Designing a minibinder against a Flavobacteriales carboxypeptidase regulatory-like domain

The target is a carboxypeptidase regulatory-like domain-containing protein from a Flavobacteriales bacterium. The binding site lies mostly on its strands, with a few loop residues contributing.

Target sequence: MRLVNIACLFLPYLAAAQTAEQVQLHGTVTDARSGKVVHTTVEWRDPAGALMALAPVNTDGRYALFVPADARGTLCVLAENGYADLHVPLPDLRLDARTFGIDLVLQPR

The starting binder, a helical design of 81 residues: SVAQIIRLYQQIQFMKDNLKDLKDSDEDRIDNAESAIKRLKKLVEDQAKDSDDKDLREKAERELKRLEKRLKKLKKKHDEQ

Modelled complex:
Amino acid sequence: MRLVNIACLFLPYLAAAQTAEQVQLHGTVTDARSGKVVHTTVEWRDPAGALMALAPVNTDGRYALFVPADARGTLCVLAENGYADLHVPLPDLRLDARTFGIDLVLQPR
Amino acid sequence: SVAQIIRLYQQIQFMKDNLKDLKDSDEDRIDNAESAIKRLKKLVEDQAKDSDDKDLREKAERELKRLEKRLKKLKKKHDEQ
């Protein structure tokens, strides 16, 4: 019965999310000079700069970040690890499928 | 909102899976993951003040606590090398 209860918990949430659909943002994070993976954290910040969500980059150099389809703001990498900060405006996600790819390339300082 | 805490819980589950192969030799990833977990704990706490779903919030907090403990063990092993 717990598995059924877990499924029921997700079903109402999915129905609510259909009115403001959820999108999985995904991609790689790499060093612009070397092309190598950078193990940092990707953030979603709203237009006021408030942190809304974040995802660390995995071993394979990929991130996945779940945002609402009507999300506003930027994807950010605010690294103190020898790279310039990166801010990428979110595109209009309502025009795409439930996933959207954004590869992030960090500029070494 | 309920949608926000659901997204955070999904994010935590994804992070849990992606950190499963993290090794004690990988100091930068350990440090980055510890920082991310600390910041996720703050986000979950902030979402809970809206009184959305206390059961899901508590599940998220438990998962983050488990991840934090695992990372502390990895950091200790790294520091012993």

Nothing here has been measured: both the structures and the effects on binding are computed predictions. Each variant mutates the current lead, meaning the best binder so far, initially the starting design.

Problem: Is predicted binding worse or better with p.Gln11Phe and p.Leu40Ile together?

Solution: Far worse. In the lead, Gln11 on helix 1 hydrogen-bonds to the backbone of target Ala64 and Phe66 and rests against Leu65 and Phe66, while Leu40 on helix 2 contacts target Leu54. The variant has no reliable pose. Phenylalanine cannot make those hydrogen bonds, a plausible cause, but this pair does not separate the two mutations.

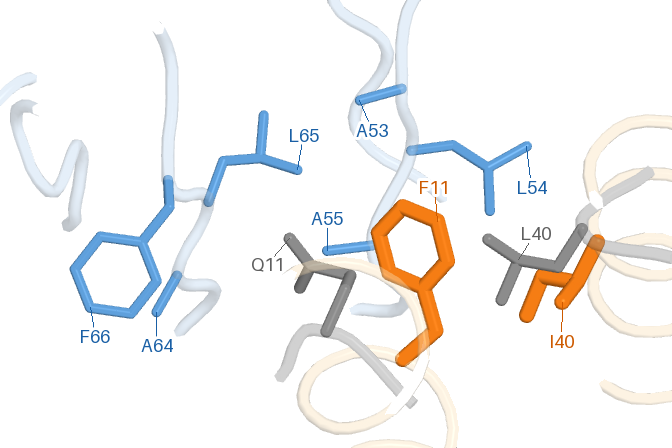
Mutations p.Gln11Phe and p.Leu40Ile near target Leu54, Ala64, Leu65 and Phe66, with old side chains gray, new ones orange and target residues blue. Dashes in these pictures mark polar contacts in a single prediction; the text follows the consensus of the predictions, so the two can differ.

Problem: Which is predicted to bind more tightly, the p.Arg7Ala variant or the current lead?

Solution: The variant, which becomes the lead. Arg7 on helix 1 lay against target Gln22, Val67 and Pro68. Ala7 keeps the Val67 contact, and the backbones of binder Ala7 and Ala3 now hydrogen-bond to target Gln22. Binder Ala3 also reaches target Pro68, and binder Gln4 reaches target Trp44. The smaller side chain probably lets the helix settle closer, outweighing losses that include binder Gln10's hydrogen bond to target Gln22.

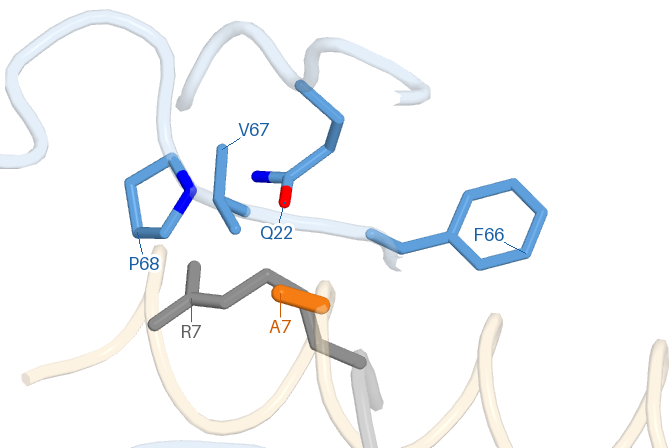
Mutation p.Arg7Ala beside target Gln22, Phe66, Val67 and Pro68.

Problem: Do the predictions give reason to prioritize p.Gln10Ile when choosing binders to make?

Solution: No particular reason; modelled binding is about the same, and the lead stays. Gln10 on helix 1 touches target Gln22 and Phe66, whereas Ile10 touches only Phe66. Small contacts come and go elsewhere, and the glutamine amide appears dispensable.

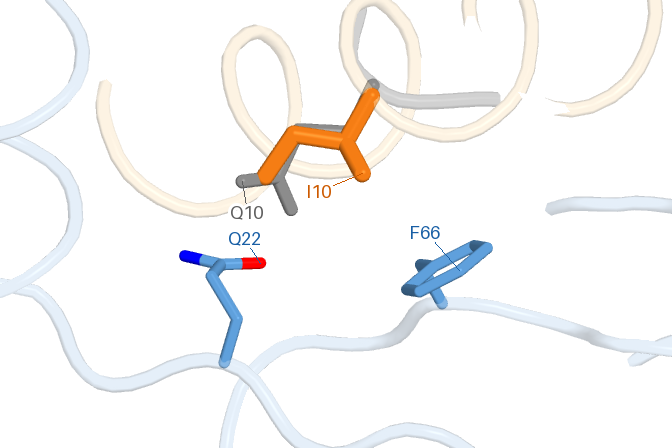
Mutation p.Gln10Ile with target Gln22 and Phe66.

Problem: Does p.Gln11Tyr make predicted binding worse or better?

Solution: Far worse. No dependable pose emerges, and this time the change at binder position 11 acts alone. A glutamine amide can both donate and accept hydrogen bonds along an exposed strand edge. Tyrosine's bulky ring and distant hydroxyl probably cannot reproduce that pairing with the backbone of target Ala64 and Phe66.

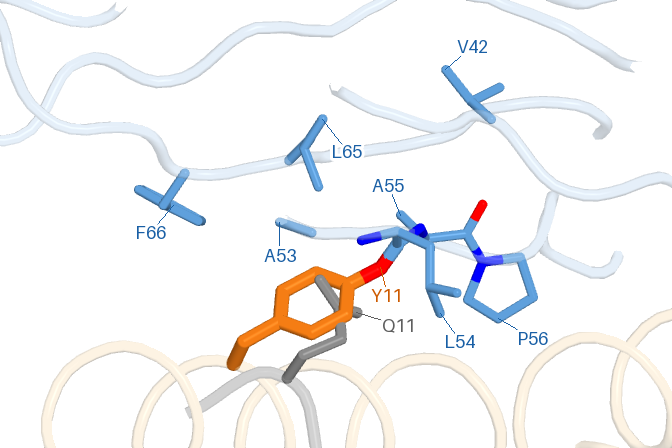
Mutation p.Gln11Tyr among target Leu54, Ala55, Pro56, Leu65 and Phe66.

Problem: Compare the lead with a variant carrying p.Ile6Gln and p.Asn32Arg: which is expected to bind more tightly?

Solution: The variant, so both mutations are carried forward. On helix 1, Ile6 merely touched target Gln22, while Gln6 hydrogen-bonds to it. On helix 2, Asn32 had no stable contact, and Arg32 only grazes target His39. Binder Leu8 also gains contact with target Ala53. Matching one amide with another is an appealing explanation, but neither mutation is tested alone.

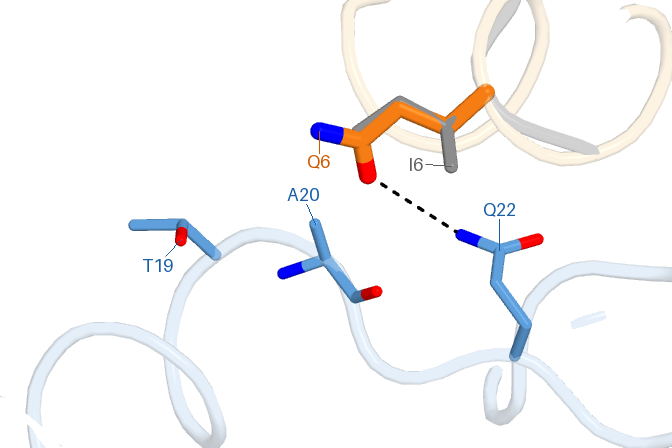
Mutation p.Ile6Gln near target Thr19, Ala20 and Gln22.

Problem: Should I prioritize p.Gln4Ile on the strength of its prediction?

Solution: There is little reason to; computed binding is essentially unchanged, and the lead is kept. Gln4 on helix 1 hydrogen-bonds to the backbone of target Met52. Ile4 instead nestles against target Trp44, Met52 and Pro68, so nonpolar contact seems to compensate for the lost bond.

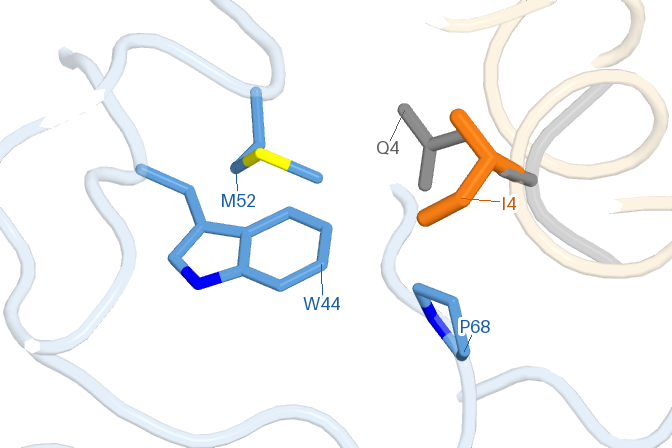
Mutation p.Gln4Ile with target Trp44, Met52 and Pro68.

Problem: With p.Gln6Asn and p.Leu43His, is modelled binding worse or better?

Solution: Far worse. The lead's Gln6 bonds to target Gln22, and its Leu43, on helix 2, covers target Leu51, Met52 and Ala53. The variant cannot be placed with confidence. Asparagine may be too short, or histidine may fit that nonpolar patch less well than leucine; either or both could be responsible.

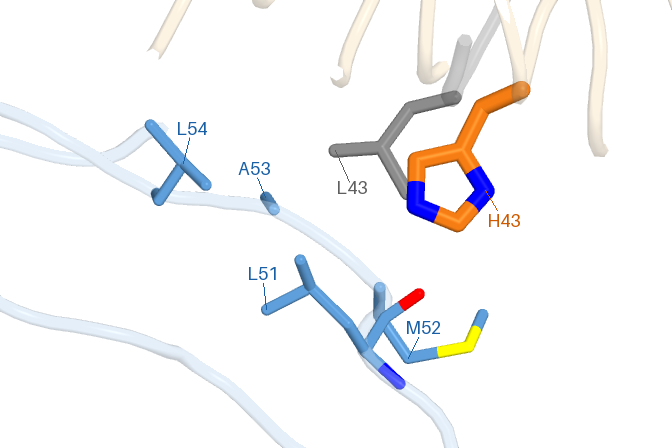
Mutation p.Leu43His beside target Leu51, Met52, Ala53 and Leu54.

Problem: Between p.Arg39Asn and the current lead, which has the tighter predicted binding?

Solution: The lead, by a wide margin. Arg39 on helix 2 forms a salt bridge with target Glu43 and leans on target Leu54, though it lies near the like charge of target Arg45. Short, neutral Asn39 makes no lasting contact. The pose shifts, and binder Leu8 and Leu40 lose target Ala53 and Leu54, respectively. A long, positive side chain probably helps hold this helix in place.

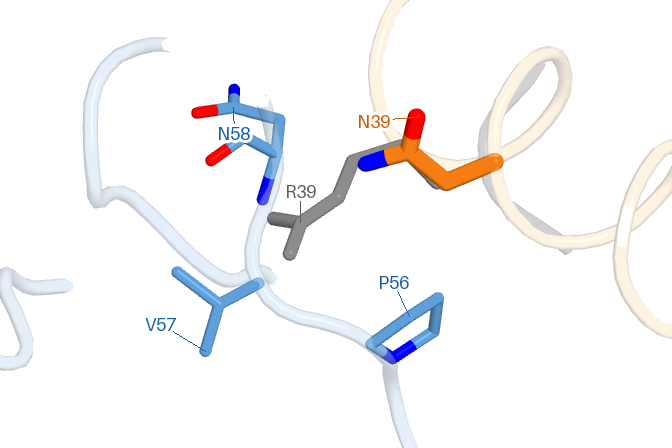
Mutation p.Arg39Asn near target Pro56, Val57 and Asn58, with the earlier binder superposed on the variant's pose.

Problem: Going by the prediction, does p.Phe14Arg deserve priority?

Solution: No, deprioritize it; predicted binding falls. Phe14 on helix 1 sits against target Ala64 and Phe66. Arg14 touches the same residues, so the contacts alone do not explain the drop. An aromatic ring presumably suits this nonpolar surface better than a flexible, charged chain.

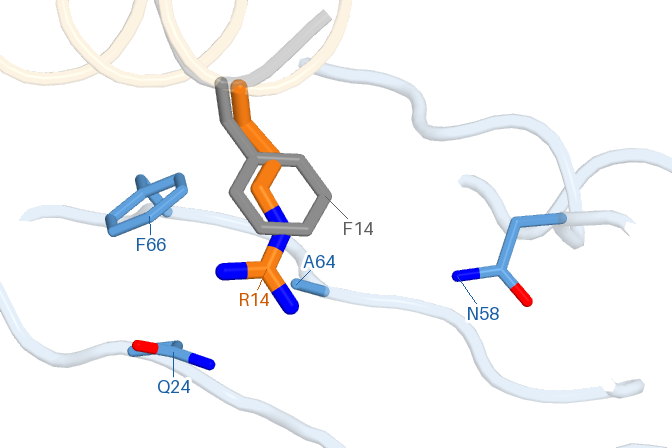
Mutation p.Phe14Arg with target Gln24, Asn58, Ala64 and Phe66.

Problem: Is binding expected to be worse or better with p.Leu8Tyr and p.Gln11Ile?

Solution: Far worse, with no trustworthy pose. The lead's Leu8, on helix 1, touches target Ala53, and tyrosine might crowd that spot. Isoleucine at binder position 11 cannot hydrogen-bond to the target backbone through its side chain. That fits the earlier results there, although the two effects cannot be separated.

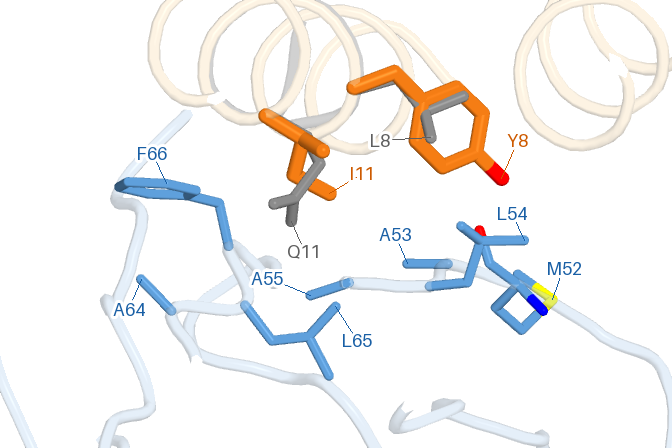
Mutations p.Leu8Tyr and p.Gln11Ile, overlaid on the earlier design's pose, near target Ala53, Ala64, Leu65 and Phe66.

Problem: Set p.Gln4Ile with p.Phe14Tyr against the lead: which is modelled to bind more tightly?

Solution: Neither; they look equivalent, and the lead stands. Ile4 trades the hydrogen bond to target Met52 for simple contact with it. Tyr14 preserves the ring's contacts with target Ala64 and Phe66 and adds a hydrogen bond to target Asn58, without evident net gain.

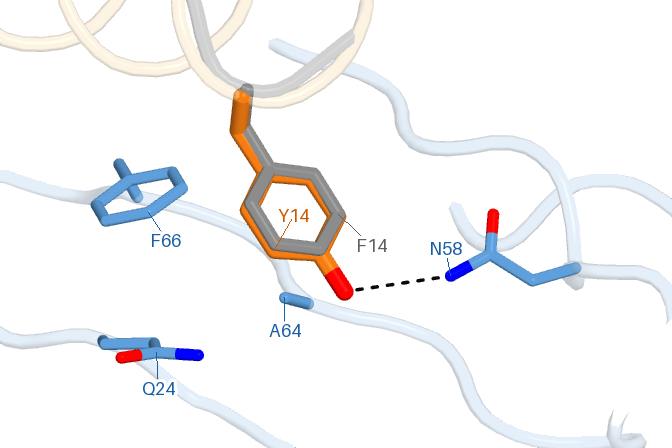
Mutation p.Phe14Tyr beside target Gln24, Asn58, Ala64 and Phe66.

Problem: Should p.Gln11Trp be prioritized, judging by predicted binding?

Solution: No; expected binding falls sharply. The model finds no convincing placement for the binder. Tryptophan can donate a hydrogen bond, but it is much larger than glutamine and lacks its carbonyl, so it probably cannot pair with the backbone of target Ala64 and Phe66.

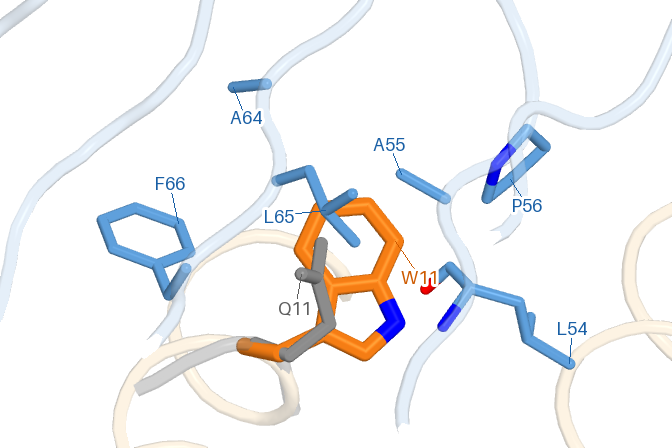
Mutation p.Gln11Trp, overlaid on the earlier design's pose, near target Pro56, Ala64, Leu65 and Phe66.

Problem: Is computed binding worse or better with p.Gln10Ser?

Solution: Neither; it is about unchanged, and the mutation is not kept. Ser10 retains Gln10's contact with target Phe66 and adds a hydrogen bond to target Gln22. That target residue already has several binder partners, which may explain why another adds little.

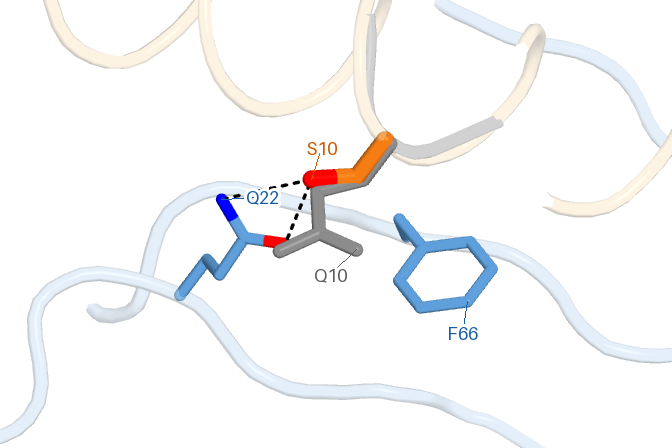
Mutation p.Gln10Ser with target Gln22 and Phe66.

Problem: Which is expected to bind more tightly, the lead or a variant combining p.Gln10Ser and p.Phe14Tyr?

Solution: Neither stands out, so the lead remains. Binder Ser10 and Tyr14 keep their predecessors' contacts and add hydrogen bonds to target Gln22 and Asn58, respectively. Surface hydrogen bonds compete with water, so even two may bring little benefit.

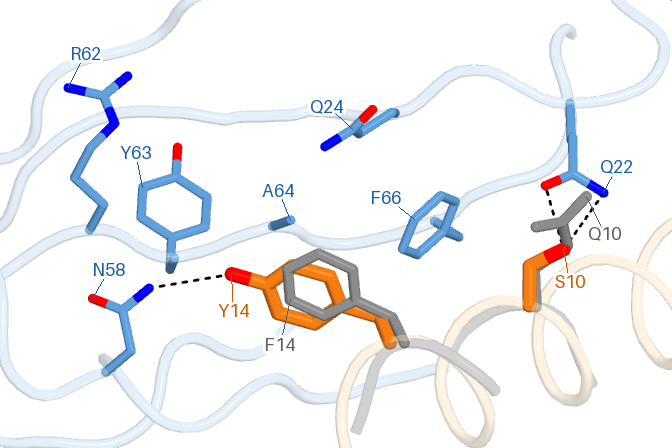
Mutations p.Gln10Ser and p.Phe14Tyr with target Gln22, Asn58, Ala64 and Phe66.

Problem: Does the prediction argue for making p.Arg39Lys ahead of other binders?

Solution: Not particularly; modelled binding holds level, and Arg39 stays. Lys39 keeps the salt bridge to target Glu43 and the contact with Leu54, adds target Leu51, and no longer lies close to target Arg45. Binder Leu8 loses target Ala53. Taken with the asparagine result, this suggests that reach and positive charge matter more than arginine itself.

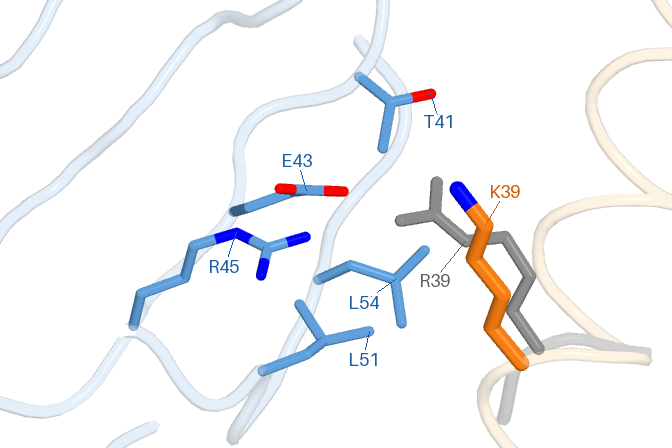
Mutation p.Arg39Lys among target Glu43, Arg45, Leu51 and Leu54.

Problem: Do p.Phe14Tyr and p.Asp26Pro together make predicted binding worse or better?

Solution: Neither, and the lead is retained. Tyr14 again adds its bond to target Asn58. Binder position 26 lies in a loop and has no consistent target contact as aspartate or proline. Nearby, binder Arg29 moves from target Thr59 to His39 and binder Arg32 touches target Thr40, apparently to little effect.

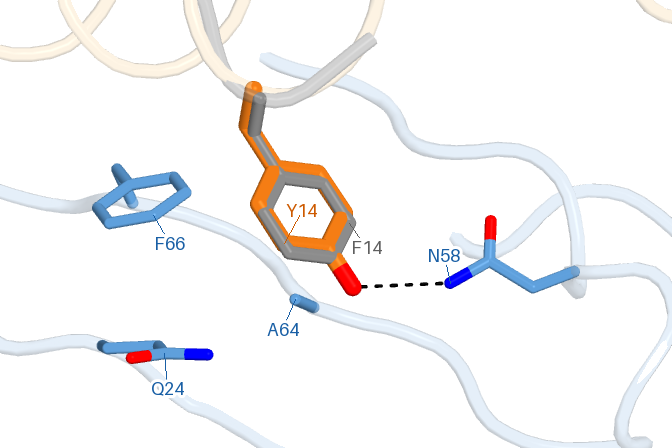
Mutation p.Phe14Tyr near target Gln24, Asn58, Ala64 and Phe66.

Problem: Compare a variant bearing p.Ala3Leu and p.Leu43Phe with the lead: which binds more tightly in the model?

Solution: The lead does, by far. Its Ala3 sits against target Pro68 and bonds through its backbone to target Gln22, while its Leu43 covers target Leu51, Met52 and Ala53. The variant yields no credible pose. Both replacements add bulk and may disturb a close fit, but neither can be singled out.

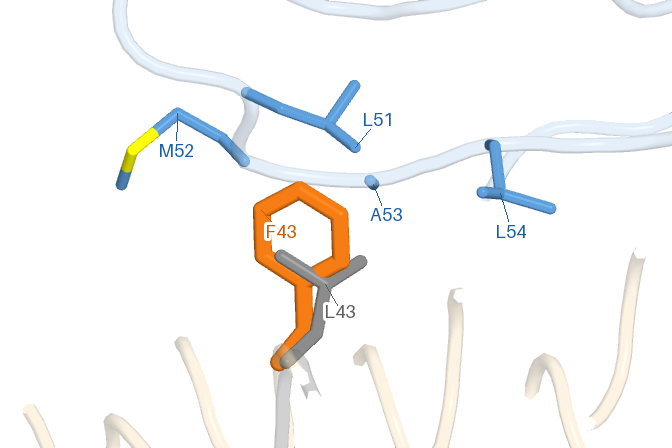
Mutation p.Leu43Phe, overlaid on the earlier design's pose, near target Leu51, Met52, Ala53 and Leu54.

Problem: Should I prioritize p.Phe14Tyr alone, given its prediction?

Solution: No particular reason; expected binding is about the same, and Phe14 stays. Both rings contact target Ala64 and Phe66, and tyrosine's added bond to target Asn58 brings no clear advantage. The ring appears to be what counts.

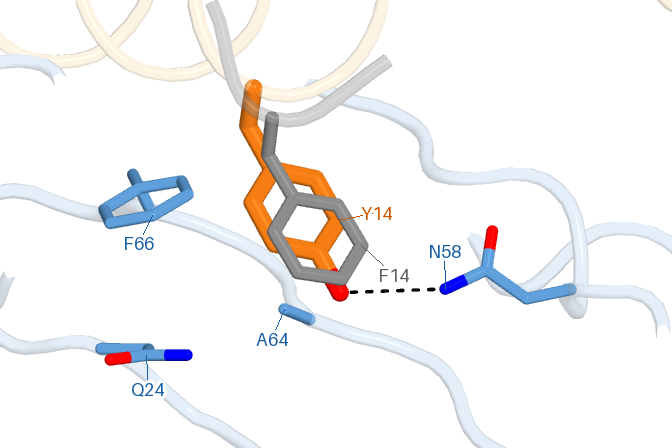
Mutation p.Phe14Tyr with target Gln24, Asn58, Ala64 and Phe66.

The best design overall carries p.Ile6Gln, p.Arg7Ala and p.Asn32Arg. It is predicted to bind far better than the starting design, with a confidently modelled interface.

Final sequence: SVAQIQALYQQIQFMKDNLKDLKDSDEDRIDRAESAIKRLKKLVEDQAKDSDDKDLREKAERELKRLEKRLKKLKKKHDEQ

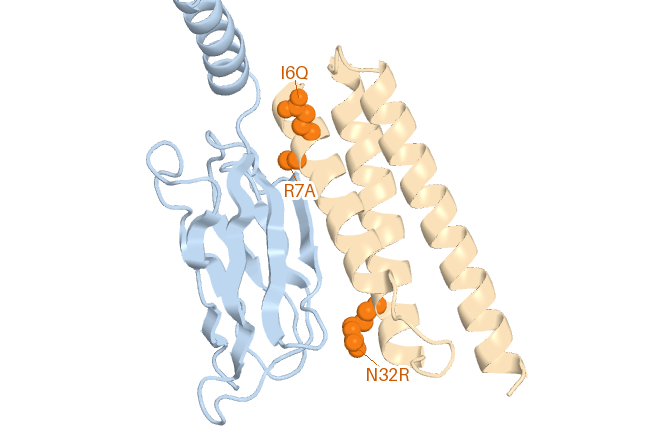
The final complex, with the target pale blue, the binder pale orange and side chains that differ from the start shown as orange spheres.

On helix 1, the predictions favor Gln11 paired with the backbone of target Ala64 and Phe66; every variant that replaces it fares far worse. They favor a small residue at binder position 7, where alanine lets the backbone meet target Gln22, and an aromatic ring rather than arginine at position 14, against target Ala64 and Phe66. Binder Gln6 and Arg32 are favored as a pair.

On helix 2, they favor arginine or lysine at position 39 to reach target Glu43, and disfavor short, neutral asparagine. Binder Ala3, Leu8, Leu40 and Leu43 supply nonpolar contacts with target Pro68 and the stretch from Leu51 to Leu54. They are safest left alone, although the evidence comes only from double mutants. Binder positions 4 and 10 and loop position 26 tolerate the replacements tried, and extra hydrogen bonds from positions 10 and 14 bring no clear predicted gain.